Client: What is the target, and where is its site?

Consultant: It is a transcription-repair-coupling factor, or possibly one domain of it, from Firmicutes bacterium ADurb.Bin248. The site spans a helix, a neighbouring strand and nearby loops.

Client: Here is the target: MREAVSAARGEVQAPLVETSVDLPLDAHIPRDYITSETQRLYMYKRISQIDGEEALLDVREELIDRYGEPPGAVENLMLTALIKCYAASAMIESVTLKDGEALMRFAAIARLDGGRLIAALSAMQGATLTAAAPVSIRIRQKNVAAKALADKLPHFLFTIMHCATSDEGL

And the starting binder: SQTLSLEIASSVPEALAEAFLEIFEAEAERLFGDIDELFRGDGPYEVELEENDDYERITITRLPQ

Predicted complex (target, then binder):
């Protein structure tokens, strides 16, 4: 039971964190994959609404059924959407991958469980927690291409998803 | 090899830095063993300290046996 706690006490759903994601990956829907502009815009919207791995797989299946195997740029677009939604759920306001380093900054309003967070970092090679205002996480892995590091981000973000909240969760 | 790393920004209030250090030490003890042995350099691990105007960083790496 989502107790009457949030509704009765006037607790609002926590404001949705709007996460910016900047990956050095070509992420778009090519015109030769989906030639209809209307259908391409529809698929951009469908992809932007991806809210988890199950939704991503559903969108991927629809793409295959209608247009065939998605090109890399479309796979990267879906990856970006997944990273964005998982980062938002983790109270992360930005994800930037540059110069072999992934940098994730928590929203200033995030309330952190530092113990869970530091414990989760021990499972990710090359991860450093930066105690600052706001807290951030950097991941650097030697000899790992940007795409390969980006591919690891959804699982990592899912692992830390509940280490931060904007208010008391149930 | 197992690695645990914490960086403390110079701008962080002392109370927050101490809180993160306490949590870091607890996790290091769970992963690597006795924290006092750890910082004396007597265990099967390496402690690396880096300091500059912007931050202090502590990295603990388990050495192969």
């Amino acid at each position: 039971m989502r107790e009457a706690v949030s509704a009765a006490r006037g607790e609002v759903q926590a404001p949705l964190v709007e996460t910016s994601v900047d990956l050095p990956l070509d992420a778009h829907i090519p015109r030769d994959y989906i030639t209809s502009e209307t259908q391409r815009l529809y698929m951009y919207k469908r992809i932007s609404q991806i809210d988890g791995e199950e939704a991503l797989l559903d969108v991927r299946e629809e793409l295959i059924d209608r247009y065939g195997e998605p090109p890399g740029a479309v796979e990267n677009l879906m990856l970006t959407a997944l990273i964005k939604c998982y980062a938002a759920s983790a109270m992360i306001e930005s994800v930037t991958l540059k110069d072999g380093e992934a940098l994730m900054r928590f929203a200033a309003i995030a309330r952190l469980d530092g113990g869970r967070l530091i414990a989760a970092l021990s499972a990710m090679q090359g991860a450093t927690l930066t105690a600052a205002a706001p807290v951030s996480i950097r991941i650097r892995q030697k000899n790992v291409a940007a795409k390969a590091l980006a591919d690891k981000l959804p699982h990592f973000l899912f692992t830390i998803m509940h280490c931060a909240t904007s208010d008391e969760g149930l | 090899s197992q690695t645990l790393s914490l960086e403390i920004a110079s701008s962080v209030p002392e109370a927050l830095a101490e809180a993160f250090l306490e949590i870091f030490e607890a996790e290091a003890e769970r992963l690597f063993g006795d924290i006092d042995e750890l910082f004396r350099g007597d265990g099967p691990y390496e402690v690396e300290l880096e300091e500059n105007d912007d931050y202090e960083r502590i990295t603990i790496t388990r050495l192969p046996q």

Consultant: Every structure and binding change here is computed, not measured. The binder has 65 residues, so numbers above 100 belong to the target. Each variant is compared with the reference, the best design so far.

Client: Do valine 12 to tyrosine and alanine 15 to glutamate improve binding, or are they a liability?

Consultant: They greatly improve predicted binding, and this becomes the reference. The start has no reliable docked position. Now loop residue Tyr12 rests on Ala131 and Ala132, while helical Glu15 makes no lasting contact. The ring probably helps by covering those small side chains.

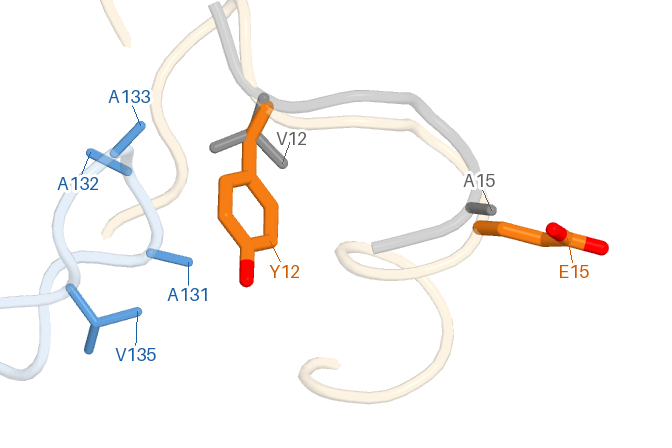
Valine 12 to tyrosine and alanine 15 to glutamate near Ala131 and Ala132, with old side chains gray, new ones orange and target residues blue. Each close-up shows one of several predicted models, with close polar atoms joined by dashes; the text follows the consensus of the predictions, so the two can differ.

Client: Are leucine 6 to threonine, isoleucine 23 to asparagine, glutamate 27 to tyrosine and leucine 31 to tyrosine likely to hurt?

Consultant: Yes, badly; the model can no longer place the binder. Leu6, in the first strand, lay against Leu129, while helical Ile23, Glu27 and, marginally, Leu31 met the target helix. Losing hydrophobic packing is one plausible cause.

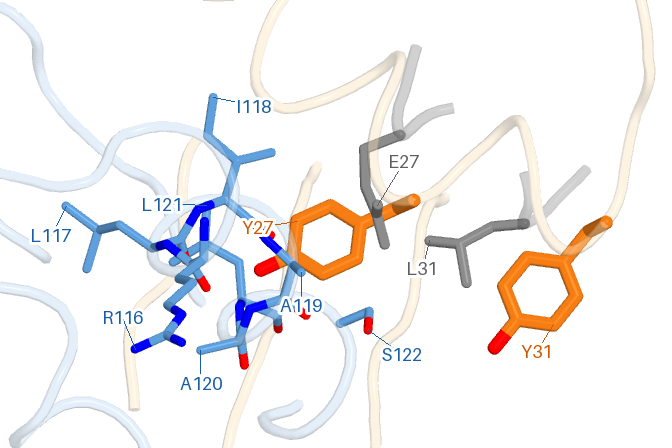
Leucine 31 to tyrosine and glutamate 27 to tyrosine, overlaid on the reference pose near Ile118 and Ser122.

Client: Assume glutamate 7 to glutamine and isoleucine 23 to alanine. Does binding drop?

Consultant: No, it's predicted to rise, and both edits join the reference. Gln7 gives up a salt bridge to Arg138 but keeps the backbone hydrogen bonds to Leu129 and Ala131. Ala23 touches Ile118 but no longer Gly114. Phe24 leaves Ile118, while Phe20 reaches Gly114, Tyr12 reaches Val135 and Glu27 hydrogen-bonds to Ser122. Perhaps the smaller alanine lets the helix settle.

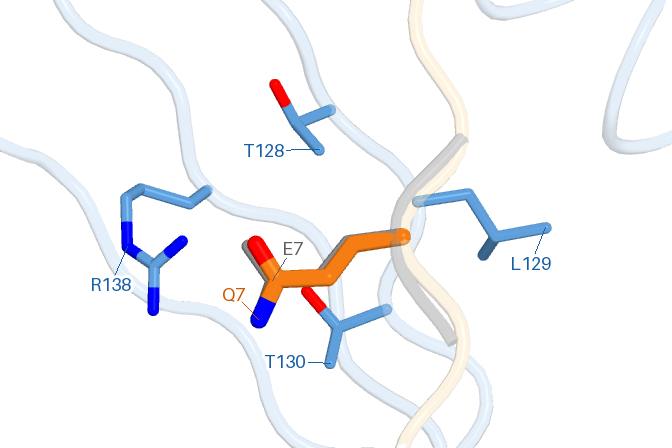
Glutamate 7 to glutamine beside Thr130 and Arg138.

Client: Is the variant with isoleucine 8 to proline and arginine 30 to glutamine stronger?

Consultant: No, it's predicted to be far weaker, without a dependable pose. Ile8 sat on Ala131, whereas Arg30 only grazed Ser122. Proline likely distorts the pairing strand.

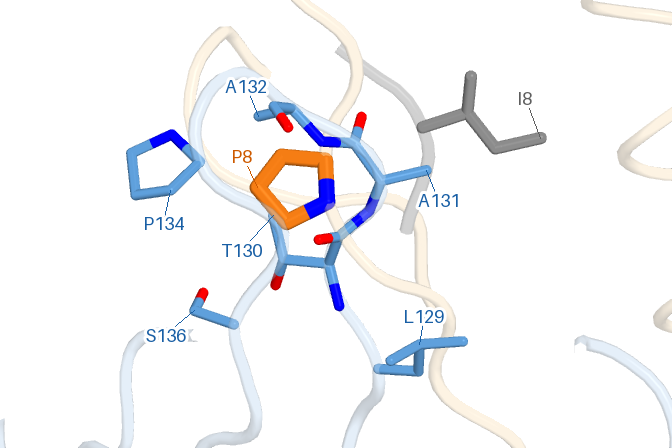
Isoleucine 8 to proline, overlaid on the reference pose near Ala131.

Client: Do glutamate 27 to asparagine and leucine 31 to proline make it stick better?

Consultant: No, modelled binding is much worse. Asn27 keeps Ile118 but loses Ala119 and the Ser122 hydrogen bond. Pro31 also leaves Ser122 and may disrupt the helix. Ser5 loses its bond to Thr128, and new contacts elsewhere don't compensate.

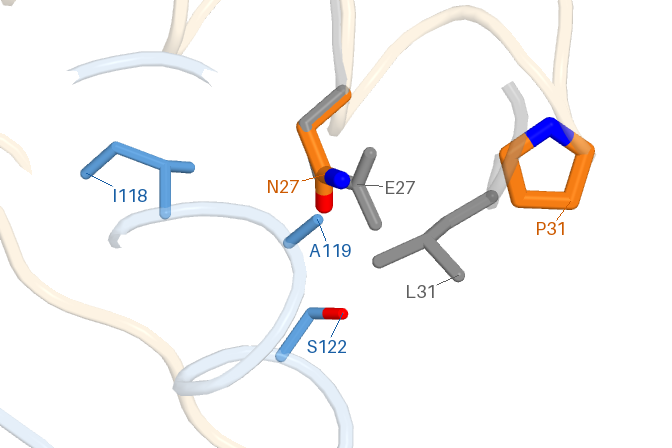
Glutamate 27 to asparagine and leucine 31 to proline beside Ile118, Ala119 and Ser122.

Client: Are glutamine 7 to lysine and alanine 23 to arginine an improvement or a liability?

Consultant: A predicted liability. Lys7 preserves the strand contacts, Arg23 moves from Ile118 to Gly114 and Gly115, and binder Arg57 gains a hydrogen bond to Thr128. Positive charge near Arg138, or bulk between the helices, may be unwelcome.

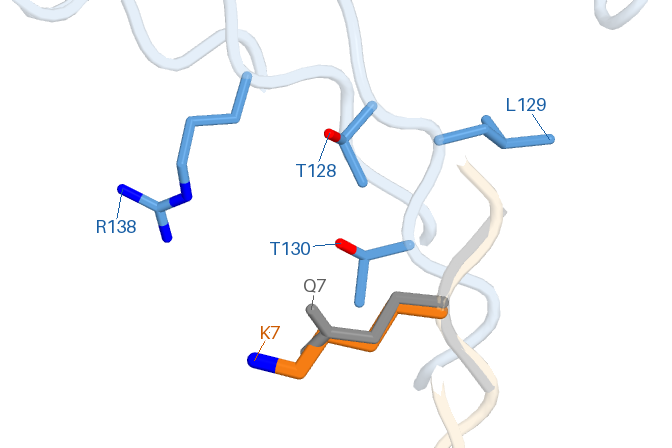
Glutamine 7 to lysine beside Thr130 and Arg138.

Client: Would threonine 3 to tyrosine, leucine 16 to glutamate, aspartate 34 to proline and arginine 62 to glutamate hurt?

Consultant: No, they're expected to help, and all carry forward. Thr3 only brushed Ser122 and Gln125; Tyr3 lies across Gln125, Gly126 and Ala127. The other positions make no persistent contact before or after, so the broad ring is the likeliest contributor, though it isn't isolated.

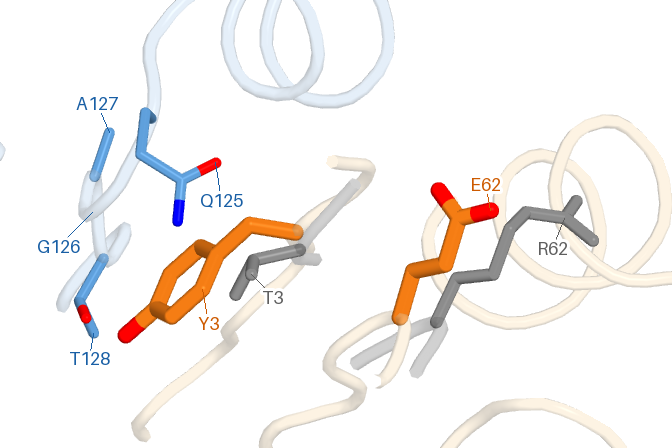
Threonine 3 to tyrosine and arginine 62 to glutamate, with Gln125, Gly126 and Ala127.

Client: With leucine 6 to proline and alanine 23 to leucine, does binding fall?

Consultant: Yes, the prediction falls sharply, with no trustworthy pose. These positions touched Leu129 and Ile118, respectively. Proline probably breaks the strand, and leucine may crowd the helices.

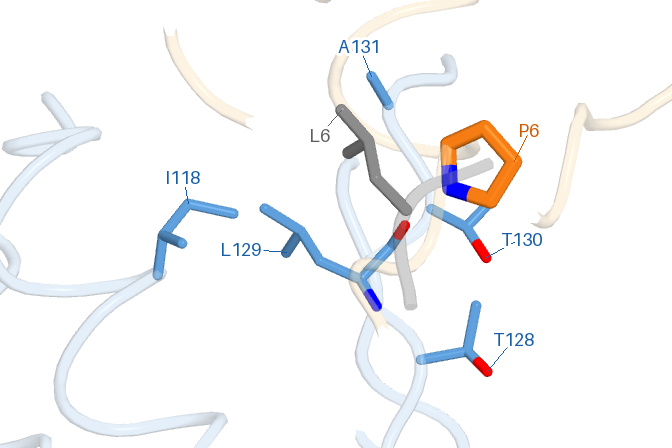
Leucine 6 to proline, overlaid on the reference pose near Ile118 and Leu129.

Client: Do glutamine 2 to lysine and leucine 6 to aspartate give a stronger binder?

Consultant: No, a far weaker one in the model, which finds no convincing placement. Gln2 was peripheral, so I suspect the cost of putting a charge against hydrophobic Leu129.

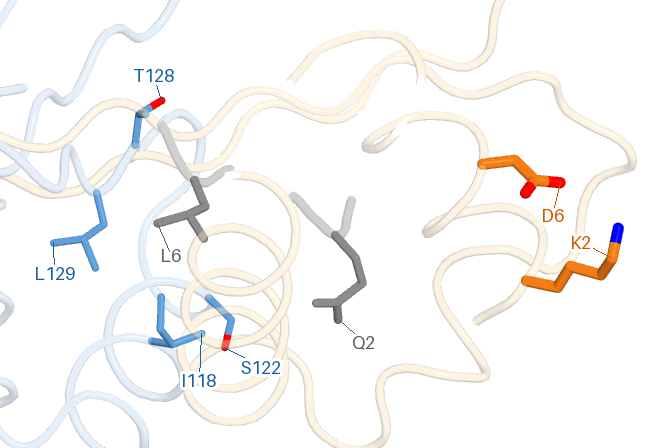
Leucine 6 to aspartate and glutamine 2 to lysine, overlaid on the reference pose near Ser122 and Leu129.

Client: Does it hold better with glutamine 2 to aspartate, leucine 6 to valine, phenylalanine 20 to leucine and glutamate 27 to lysine?

Consultant: No, predicted binding worsens. Val6 touches Ile118 instead of Leu129, and Leu20 keeps Gly114 but loses Leu129 and Ala131. Asp2 sits clear, and Leu4 leaves Ser122. Lys27 still hydrogen-bonds to Ser122 and adds a bond to Ala119's backbone, so thinner hydrophobic packing seems the likelier cause.

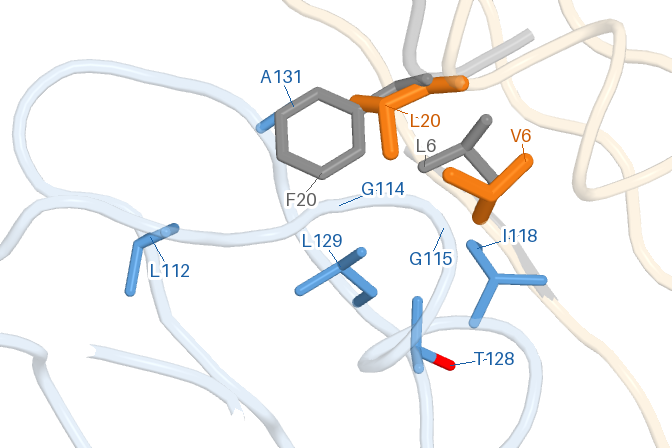
Phenylalanine 20 to leucine and leucine 6 to valine beside Gly114, Ile118 and Leu129.

Client: Do isoleucine 8 to methionine and glutamate 27 to aspartate help or harm?

Consultant: They do great harm to computed binding. Met8 still meets Ala131. Asp27 retains Ile118 and Ala119 but loses Ser122; like asparagine, it seems too short to reach.

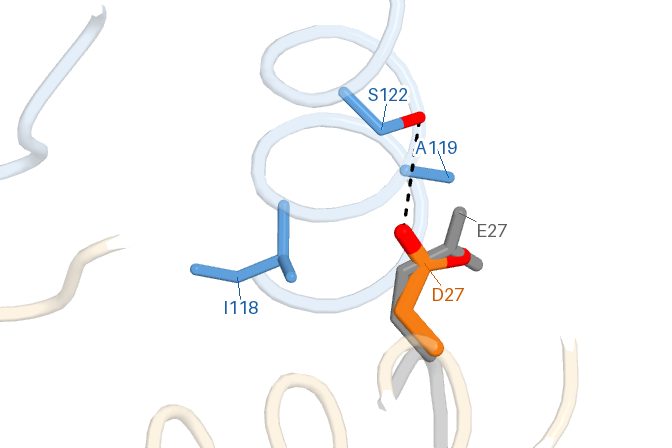
Glutamate 27 to aspartate beside Ile118, Ala119 and Ser122.

Client: Are tyrosine 3 to isoleucine and tyrosine 12 to arginine likely to weaken the interaction?

Consultant: Yes, predicted binding suffers greatly. Ile3 abandons Gln125 through Ala127 and merely skims Leu121 and Ser122. Arg12 hydrogen-bonds to Ala132's backbone but loses Val135. Ile8 and Ala23 lose their packing too. New hydrogen bonds, including those from Gln2, apparently can't replace the rings.

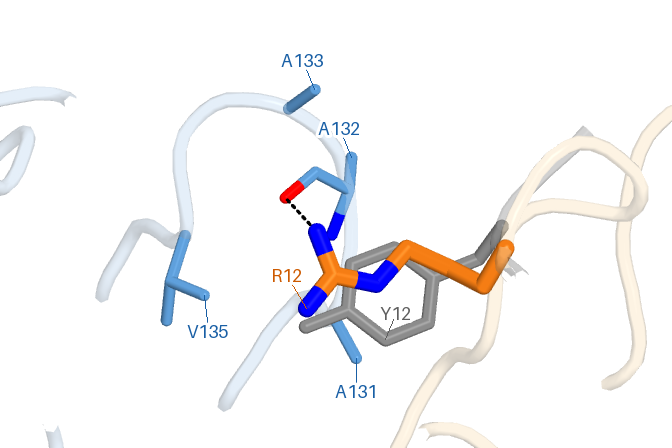
Tyrosine 12 to arginine beside Ala132 and Val135.

Client: Suppose serine 1 to tyrosine, isoleucine 8 to valine, tyrosine 12 to phenylalanine and arginine 30 to methionine. Does binding drop?

Consultant: Yes, it's predicted to. Val8 and Phe12 keep their predecessors' partners, Tyr1 gains a backbone hydrogen bond to Gln125, and Met30 loses only a faint touch on Ser122. The contacts don't explain this decline.

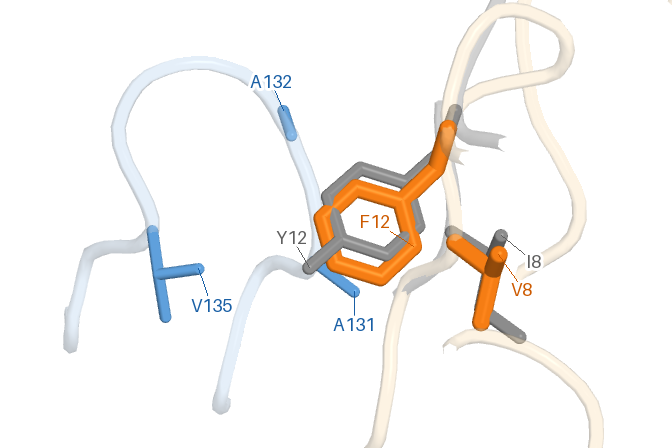
Tyrosine 12 to phenylalanine and isoleucine 8 to valine beside Ala131 and Val135.

Client: Is the variant with leucine 6 to isoleucine and isoleucine 8 to glutamate stronger?

Consultant: No, it's modelled as weaker. Ile6 retains Leu129 and Phe20 gains Val135, but Glu8 hardly reaches Ala131. A carboxylate probably suits that nonpolar spot poorly.

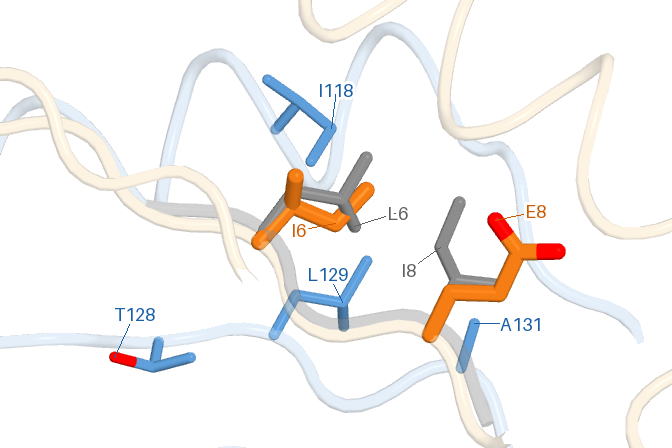
Leucine 6 to isoleucine and isoleucine 8 to glutamate beside Leu129 and Ala131.

Client: Do serine 5 to leucine and leucine 6 to asparagine tighten binding?

Consultant: No, the prediction is far worse and the pose uncertain. Ser5 hydrogen-bonded to Thr128 and paired with Leu129's backbone. Leucine lacks its hydroxyl, and polar asparagine likely matches Leu129 badly.

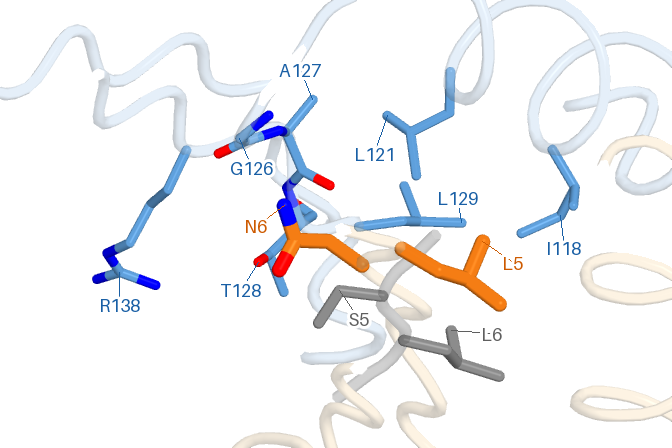
Serine 5 to leucine and leucine 6 to asparagine, overlaid on the reference pose near Thr128 and Leu129.

Client: Are leucine 4 to asparagine and leucine 6 to histidine a gain or a liability?

Consultant: A large predicted liability, leaving no reliable docking. The leucines rested on Ser122 and Leu129, and polar replacements presumably spoil this hydrophobic face of the strand.

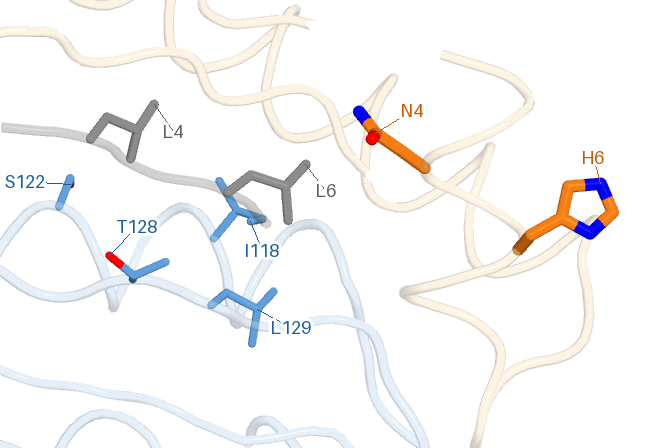
Leucine 4 to asparagine and leucine 6 to histidine, overlaid on the reference pose near Ser122 and Leu129.

Client: Would serine 1 to tyrosine, leucine 4 to lysine, alanine 9 to isoleucine and tyrosine 12 to phenylalanine hurt?

Consultant: Yes, severely in the model, which cannot settle on a pose. Tyr1 and Phe12 appeared earlier in a variant that still docked, so suspicion falls on charged Lys4 by Ser122, or bulky Ile9 where alanine paired with Ala131 and touched Ala132.

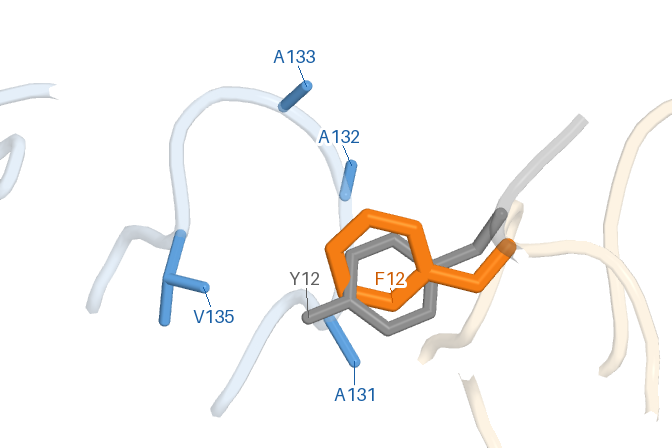
Tyrosine 12 to phenylalanine beside Ala131, Ala132 and Val135.

Client: Which design is best overall?

Consultant: The one that introduced Tyr3, with a confidently modelled interface and far better predicted binding than the start: SQYLSLQIASSYPEEEAEAFLEAFEAEAERLFGPIDELFRGDGPYEVELEENDDYERITITELPQ

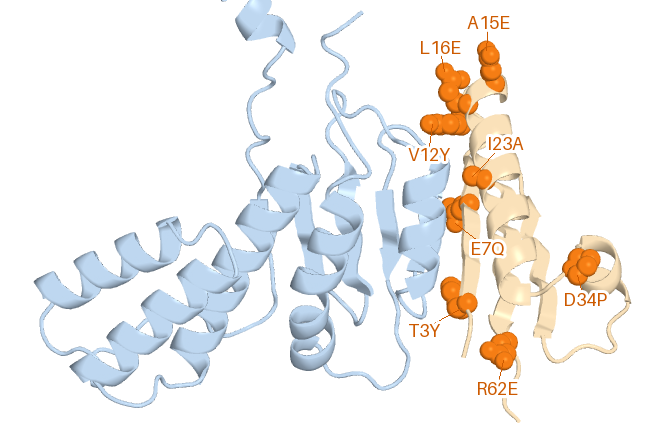
The final complex, with the target pale blue, the binder pale orange and side chains changed from the start as orange spheres.

Client: So what does this target want?

Consultant: The predictions favor a binder strand pairing through positions 5, 7 and 9 with Leu129 and Ala131. They prefer hydrophobic Leu4, Leu6 and Ile8, Ser5's hydroxyl toward Thr128, neutral Gln7 and small Ala9. Tyrosines at 3 and 12 cover either end. On the binder helix, they favor aromatic Phe20, small Ala23 against Ile118, and Glu27, long enough to hydrogen-bond to Ser122.

They disfavor proline in the pairing strand or at 31, polar or charged residues at 4, 6 and 8, bulk at 23 and short side chains at 27. Since edits always come in groups, each individual preference remains an inference.